# Nanobody variants against an Aeromonas homolog of phage protein VPDG_00122

The nanobody covered a stretch of β-strands and adjoining loops on its target, an Aeromonas homolog of phage protein VPDG_00122. On this surface, valines, prolines and a tryptophan lie among acidic, basic and other polar side chains.

Target sequence: MAIPQVTYDLVIYRGDSKRIQMKFVNIDDQTGAEAPVDFTNLEVVLQARYQPDDLTPVFTLPWTLIGSAKNGIGYFTLNKTLSETLAAPYGTEKRASGVYDIQFWSKTDPEAAFSPVKGNWRVELDVTRKK

Starting nanobody: EVQLVESGGGVVQPGGSLRLSCAASGFAIRDPPSYWYRQAAGIERELIAAISKAGSTRYVDSVKGRFTISRDNSENTMYLQMNSLRAEDTGLYYCATRDLFLGYRQTTYWGQGTLVTVSS

Here is the predicted structure of the unmutated complex.
């Protein structure tokens, strides 16, 4: 039984708050059957860095379950304060960007950990300038 | 330039106590999980205590109730309080941290080790 690593890029709109809802499943190598990941004994975090070798993350987001830990469903919250901290206000030529992953760490086997999701993250400026 | 430096080892009588320290540099001790391992002569290095990113602790049965892992984020230091020491606790004690980013394999950063000898 293995959870494959998938690539998913994260776009953060400066000044917006949003939830990133995800469902994680285990896939049986022999049958192809899917079952929800049971988060009861997992610590889950989204970690973002400017460069892969930076041990100090730029930001981290905690995982919030939706319903039972056995449903495999939850979300991360990107709040307005975070995106405004990461990118300069309107009129700058550079946008904050980097790499991130989502990490599962076992609560019962502290040496067991894996990263099912990775990608790039970047901050976009507001398209319409609503305030 | 990740570094972990252990200290606090020494010679102690059975039933005694020691407190090991692991000073971290090049990263904040609270960011990754942290670990204590020990290695007795002729035995592979074994994990004995861990503290997760969220602060949850785990211990192997042989030290449960006698050893306590902790960290002090303001001092950037992890500790192992060892009480009720026994001769079988003799060994080289290592602190470690793991980086799991963008991959299935982990990079483990080790200290140099500090020697604990429990003898009468």
């Amino acid at each position: 039984m293995a959870i494959p690593q998938v690539t998913y890029d994260l776009v953060i709109y400066r000044g917006d708050s949003k939830r990133i809802q995800m469902k994680f499943v285990n896939i049986d190598d022999q049958t192809g059957a899917e079952a929800p990941v049971d988060f009861t004994n997992l610590e889950v975090v989204l970690q973002a860095r400017y460069q892969p070798d930076d041990l100090t993350p730029v930001f981290t987001l905690p995982w919030t379950l939706i319903g039972s830990a056995k449903n495999g469903i939850g979300y991360f919250t990107l709040n307005k304060t975070l995106s405004e901290t990461l990118a300069a206000p309107y009129g700058t030529e550079k946008r904050a960007s980097g790499v991130y992953d989502i990490q599962f760490w076992s609560k019962t086997d502290p040496e067991a950990a894996f990263s099912p999701v990775k990608g790039n993250w970047r901050v976009e400026l507001d398209v319409t300038r609503k305030k | 330039e990740v570094q972990l430096v252990e200290s606090g080892g020494g010679v102690v009588q059975p039933g005694g106590s020691l407190r090991l320290s692991c000073a971290a540099s090049g990263f904040a001790i609270r960011d990754p999980p942290s670990y204590w391992y020990r290695q007795a002569a002729g035995i592979e290095r074994e994990l004995i205590a861990a503290i997760s990113k969220a602060g949850s602790t785990r211990y192997v049965d042989s030290v449960k109730g006698r050893f306590t892992i902790s960290r002090d984020n303001s001092e950037n230091t992890m500790y192992l309080q060892m009480n009720s020491l026994r001769a079988e606790d003799t060994g080289l004690y290592y602190c470690a941290t793991r980086d799991l980013f963008l991959g299935y394999r982990q990079t483990t950063y080790w200290g140099q080790g500090t020697l604990v000898t429990v003898s009468s």

All structures and binding effects described here were predicted computationally, with no input from experiment. Residues are numbered sequentially along each chain, without an antibody scheme. Each mutant was compared with the parent sequence, meaning the best design up to that point.

## 1. D99G

The CDR3 substitution D99G scored far below the parent sequence. The binder's Asp99 had formed a salt bridge with target Arg49 and rested against target Leu55. Glycine can do neither and also makes a loop more flexible. Either effect could have mattered, but the mutant could not be placed reliably on the target, and Asp99 stayed.

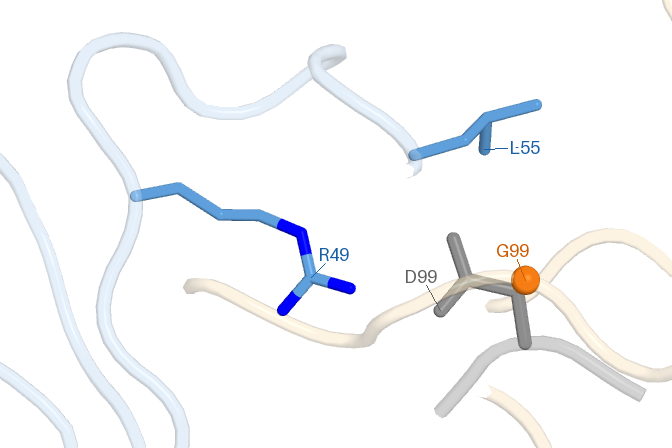
D99G beside target Arg49 and Leu55, with the old side chain in gray, the new residue in orange and target residues in blue. Dashes in these pictures mark polar contacts in a single prediction; only those that persist from model to model count as bonds in the text.

## 2. Q106I and Y109I

Made together in CDR3, Q106I and Y109I also scored far below the parent sequence. The binder's Gln106 had only grazed target Glu111 and Ala113, and its Tyr109 had no consistent partner on the target. Those contacts did not explain so large a loss, and the mutant's binding mode was uncertain. Neither substitution was kept.

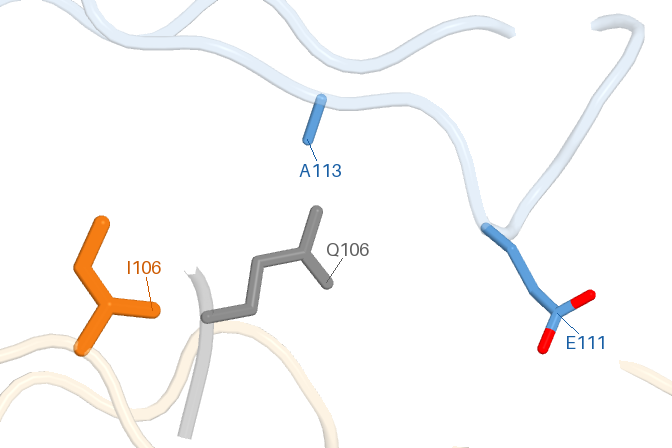
Q106I near target Glu111 and Ala113, with the mutant superimposed on the earlier design's pose.

## 3. F101L

With F101L in CDR3, the mutant scored below the parent sequence and was dropped. The binder's Phe101 had nestled among target Gln47, Arg49, Pro52, Val99, Tyr100 and Asp101. Leucine is hydrophobic too, but smaller and without a flat face, so it probably filled this site less well. There was no dependable model of the new complex to confirm that.

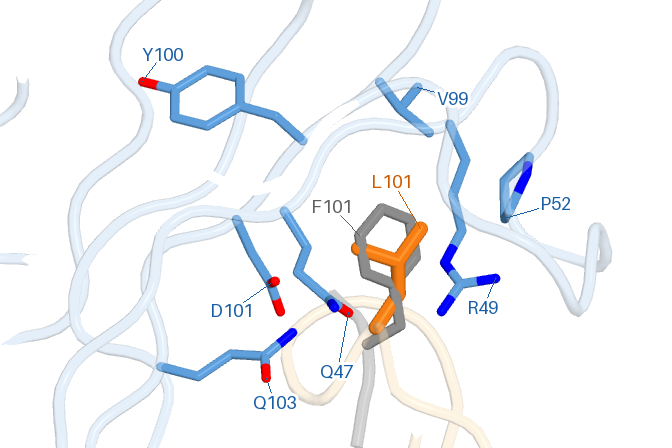
F101L among target Gln47, Arg49, Pro52, Val99, Tyr100, Asp101 and Gln103.

## 4. R58S and L102I

Pairing R58S in CDR2 with L102I in CDR3 gave a mutant that scored below the parent sequence. The binder's Arg58 had hydrogen-bonded to the backbone of target Lys107 and leaned on target Pro110. Its Leu102 had touched target Pro52 and Lys118, with a backbone hydrogen bond to target Asp101.

Serine lacks arginine's reach, and β-branched isoleucine can constrain a loop. With both changed and the mutant's placement unresolved, neither could be singled out, and both were discarded.

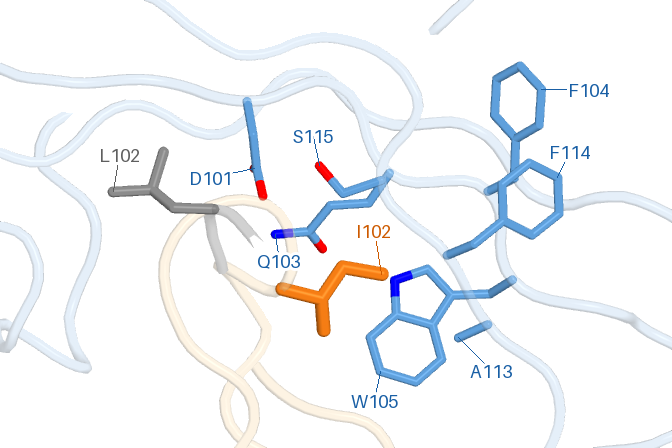
L102I overlaid on the earlier design's pose, with target residues including Asp101, Gln103, Trp105 and Phe114.

## 5. Y104K

Y104K, in CDR3, scored above the parent sequence and was carried forward. Where the binder's Tyr104 had lain against target Gln5, the lysine formed a salt bridge with target Asp53. A flexible, positive side chain beside a carboxylate plausibly accounted for the gain, which came despite the loss of a backbone hydrogen bond from binder Leu100 to target Gln103.

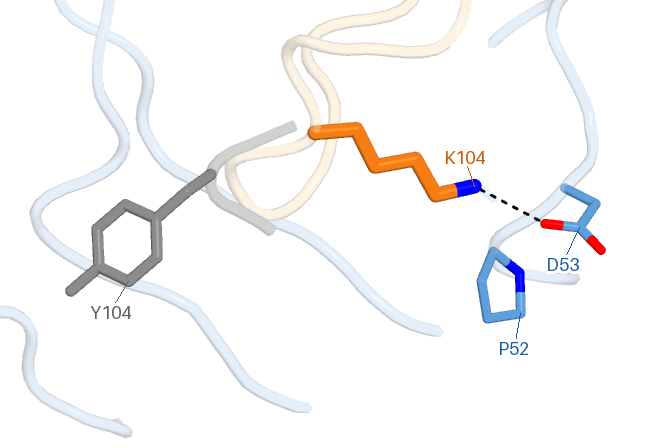
Y104K near target Pro52 and Asp53, with the old binder superimposed on the new pose.

## 6. A50L and K104F

A mutant carrying A50L in CDR2 and K104F in CDR3 scored far below the parent sequence. The binder's small Ala50 had sat against target Pro110, where leucine may have been too bulky. Phenylalanine, meanwhile, could not maintain the salt bridge to target Asp53. No trustworthy arrangement of the complex emerged to separate these possibilities, and the binder kept Ala50 and Lys104.

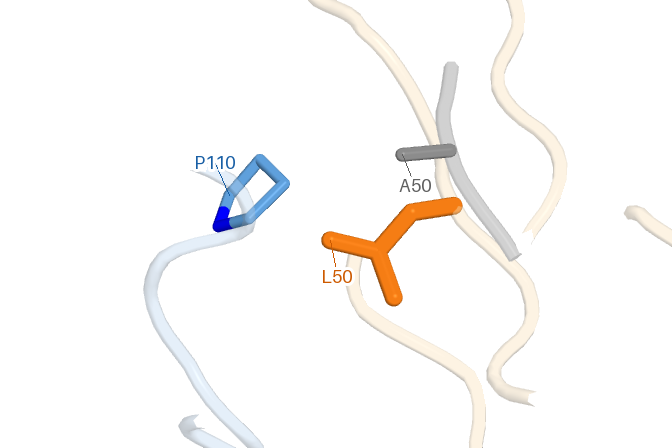
A50L next to target Pro110.

## 7. A54L and R58Y

The CDR2 pair A54L and R58Y scored far above the parent sequence, and both were retained. The binder's Ala54 had scarcely reached target Glu43, whereas Leu54 packed against target Glu43, Val45 and Pro62 and hydrogen-bonded to that glutamate through its backbone. Binder Tyr58 preserved the arginine's contact with target Pro110 and added target Thr108.

Elsewhere, binder Ala50 met target Trp105, and binder Leu100 recovered its bond to target Gln103. Fuller coverage of nonpolar surface probably helped, although the share due to each substitution was unknown.

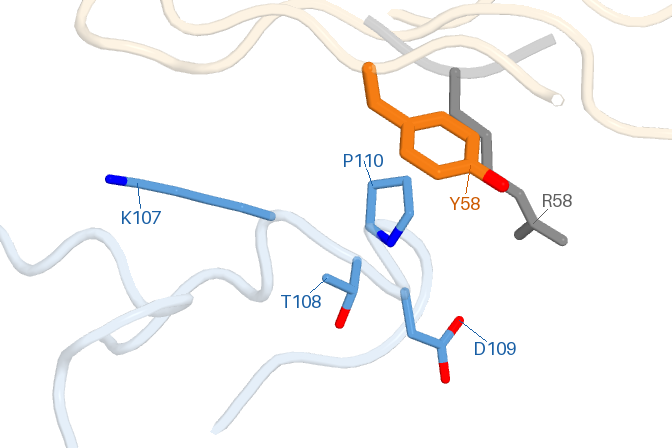
R58Y alongside target Lys107, Thr108, Asp109 and Pro110.

## 8. S52Y

S52Y, also in CDR2, scored above the parent sequence and was incorporated. The binder's Ser52 had hydrogen-bonded to target Glu43 and touched target Trp105. Tyrosine instead bonded to the backbone of target Ser106 and lay along target Ser106 and Lys107.

Target Glu43 gained backbone hydrogen bonds from binder Lys53 and Ser56, and that lysine now contacted target Trp105. These additions apparently outweighed the loss of binder Tyr35's contacts with target Pro110 and binder Tyr37's hydrogen bond to target Glu111.

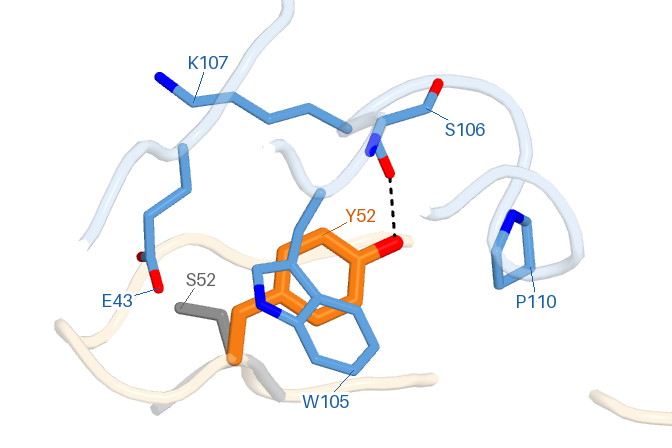
S52Y with target Glu43, Trp105, Ser106, Lys107 and Pro110.

## 9. K53N

The CDR2 mutant K53N scored far below the parent sequence and was set aside. The binder's Lys53 had stretched across target Val45 and Trp105 to hydrogen-bond with target Gln47 and Gln103. Asparagine kept only the backbone bond to target Glu43 and the contact with target Val45. Lysine's reach thus seemed worth more than any relief from removing its positive charge near target Arg49.

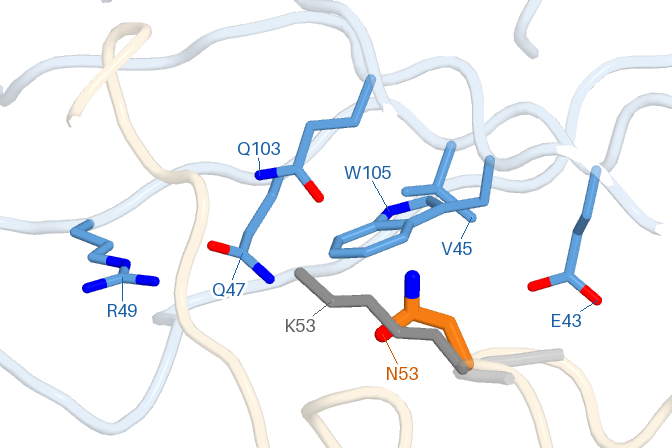
K53N amid target Glu43, Val45, Gln47, Arg49, Gln103 and Trp105.

## 10. F101P

F101P scored far below the parent sequence, so the binder retained Phe101. Its ring had been packed against target Arg49, Pro52, Val99, Tyr100 and Asp101, while proline merely brushed target Pro52. Proline may also have distorted the CDR3 backbone. Taken with F101L, this suggested a site suited to a large aromatic side chain.

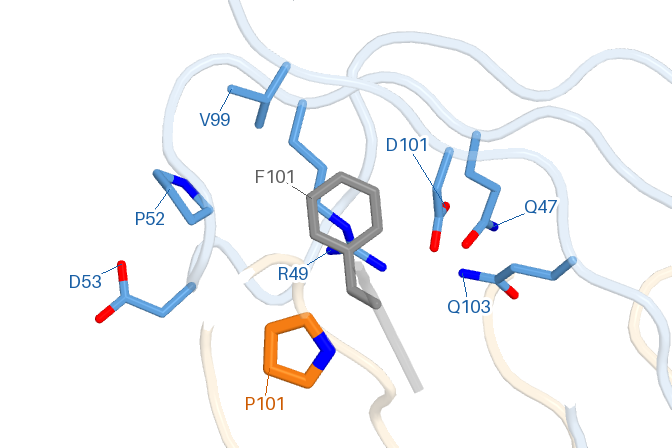
F101P with target residues including Arg49, Pro52, Val99 and Asp101.

## 11. R98L

With R98L in CDR3, the mutant scored about level with the parent sequence and was not adopted. The binder's Arg98 had formed a salt bridge with target Glu111 in the starting design, but by now it only skimmed target Trp105 and Glu111. Leucine did the same, suggesting that the charge contributed little in this background.

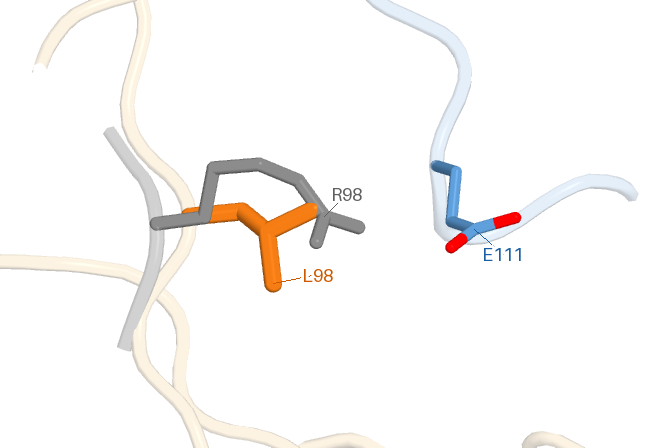
R98L near target Glu111.

## 12. L102W

The CDR3 substitution L102W scored much the same as the parent sequence. Tryptophan exchanged leucine's contact with target Pro52 for packing against target Val99, Tyr100, Lys118 and Gly119, while the backbone hydrogen bond to target Asp101 persisted. The larger ring was accommodated, but its wider contacts brought no clear predicted benefit, and the binder kept Leu102.

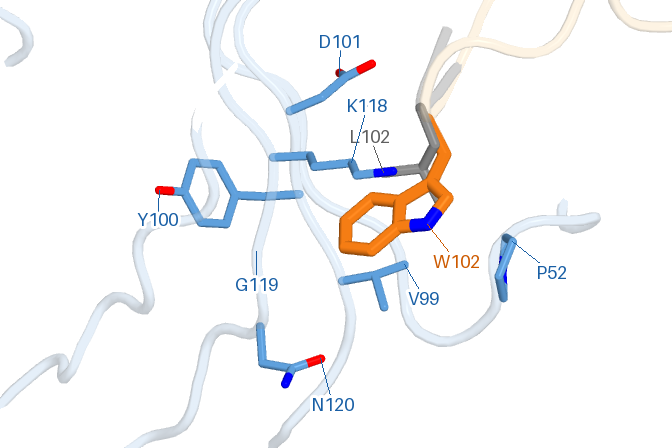
L102W with target residues including Pro52, Val99, Tyr100, Asp101, Lys118 and Gly119.

## 13. R105V

R105V, again in CDR3, scored roughly on a par with the parent sequence, which remained unchanged. The binder's Arg105 had hydrogen-bonded to the backbone of target Glu111, whereas valine made no persistent contact. That bond was apparently dispensable, perhaps because water could take its place.

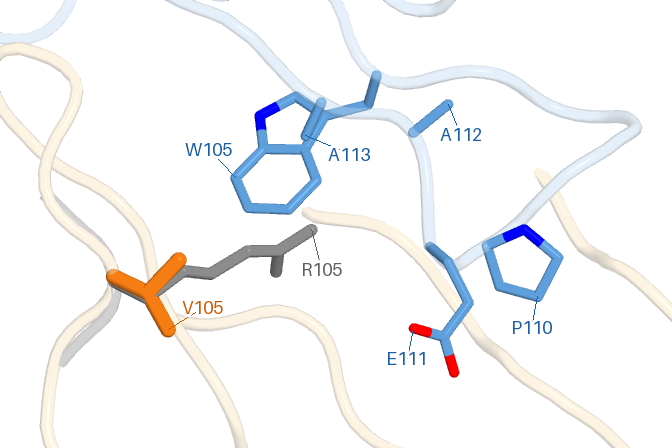
R105V beside target Trp105, Pro110, Glu111, Ala112 and Ala113.

## 14. Y58W and D99Y

Together, Y58W in CDR2 and D99Y in CDR3 scored far below the parent sequence, and neither was kept. Binder Trp58 covered target Thr108 and Pro110, as tyrosine had. Binder Tyr99 touched target Leu55 but gave up the salt bridge to target Arg49. Given the D99G result, the missing charge pair was the likelier cause, though a cost from tryptophan could not be excluded.

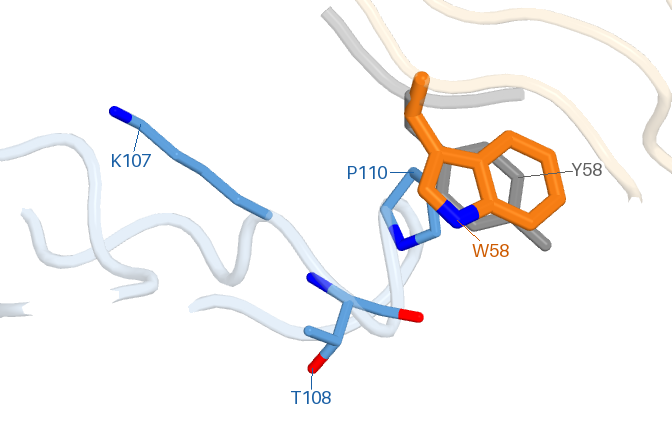
Y58W alongside target Lys107, Thr108 and Pro110.

## 15. S56I

The CDR2 substitution S56I scored far below the parent sequence and was rejected. The binder's Ser56 had hydrogen-bonded to target Glu43 through both backbone and side chain, fitting against that residue and target Lys107. Isoleucine held no stable contact, and the binder shifted on the target. A bulkier side chain without a hydroxyl probably disrupted the polar network around the glutamate.

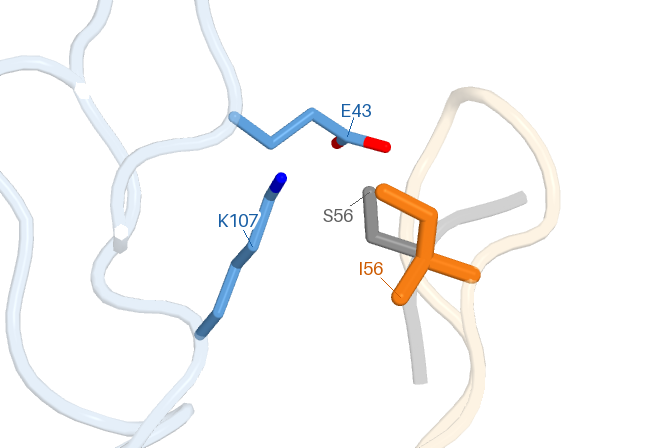
S56I near target Glu43 and Lys107.

## The best design and what the predictions favored

The best design was mutant 8, which carried S52Y, A54L, R58Y and Y104K. It scored far above the starting nanobody, and its interface was predicted with confidence.

Final sequence: EVQLVESGGGVVQPGGSLRLSCAASGFAIRDPPSYWYRQAAGIERELIAAIYKLGSTYYVDSVKGRFTISRDNSENTMYLQMNSLRAEDTGLYYCATRDLFLGKRQTTYWGQGTLVTVSS

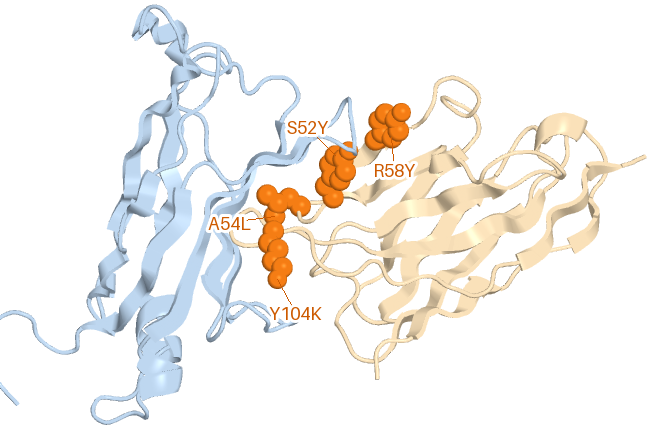
The whole final complex, with the target in pale blue, the binder in pale orange and side chains that differ from the start as orange spheres.

In CDR2, the predictions favored hydrogen bonds from the backbone of binder residues 53 to 56 to target Glu43, supported by a small hydroxyl side chain at 56. They also favored a long lysine at binder position 53, spanning target Val45 and Trp105, and tyrosine at 52 against target Ser106 and Lys107. Binder Leu54 and Tyr58, favored as a pair, extended the packing toward target Pro62 and Thr108.

In CDR3, the predictions favored an acid at binder position 99 opposite target Arg49, and an aromatic ring at 101 beside target Pro52 and Val99. Lysine was preferred to tyrosine at binder position 104, although its salt bridge was not among the final model's contacts. Binder positions 98, 102 and 105 each tolerated a quite different side chain. The changes to avoid, by these predictions, were shortening the binder's Lys53, putting hydrophobic bulk in place of its Ser56, removing the charge of its Asp99 and giving up the ring of its Phe101.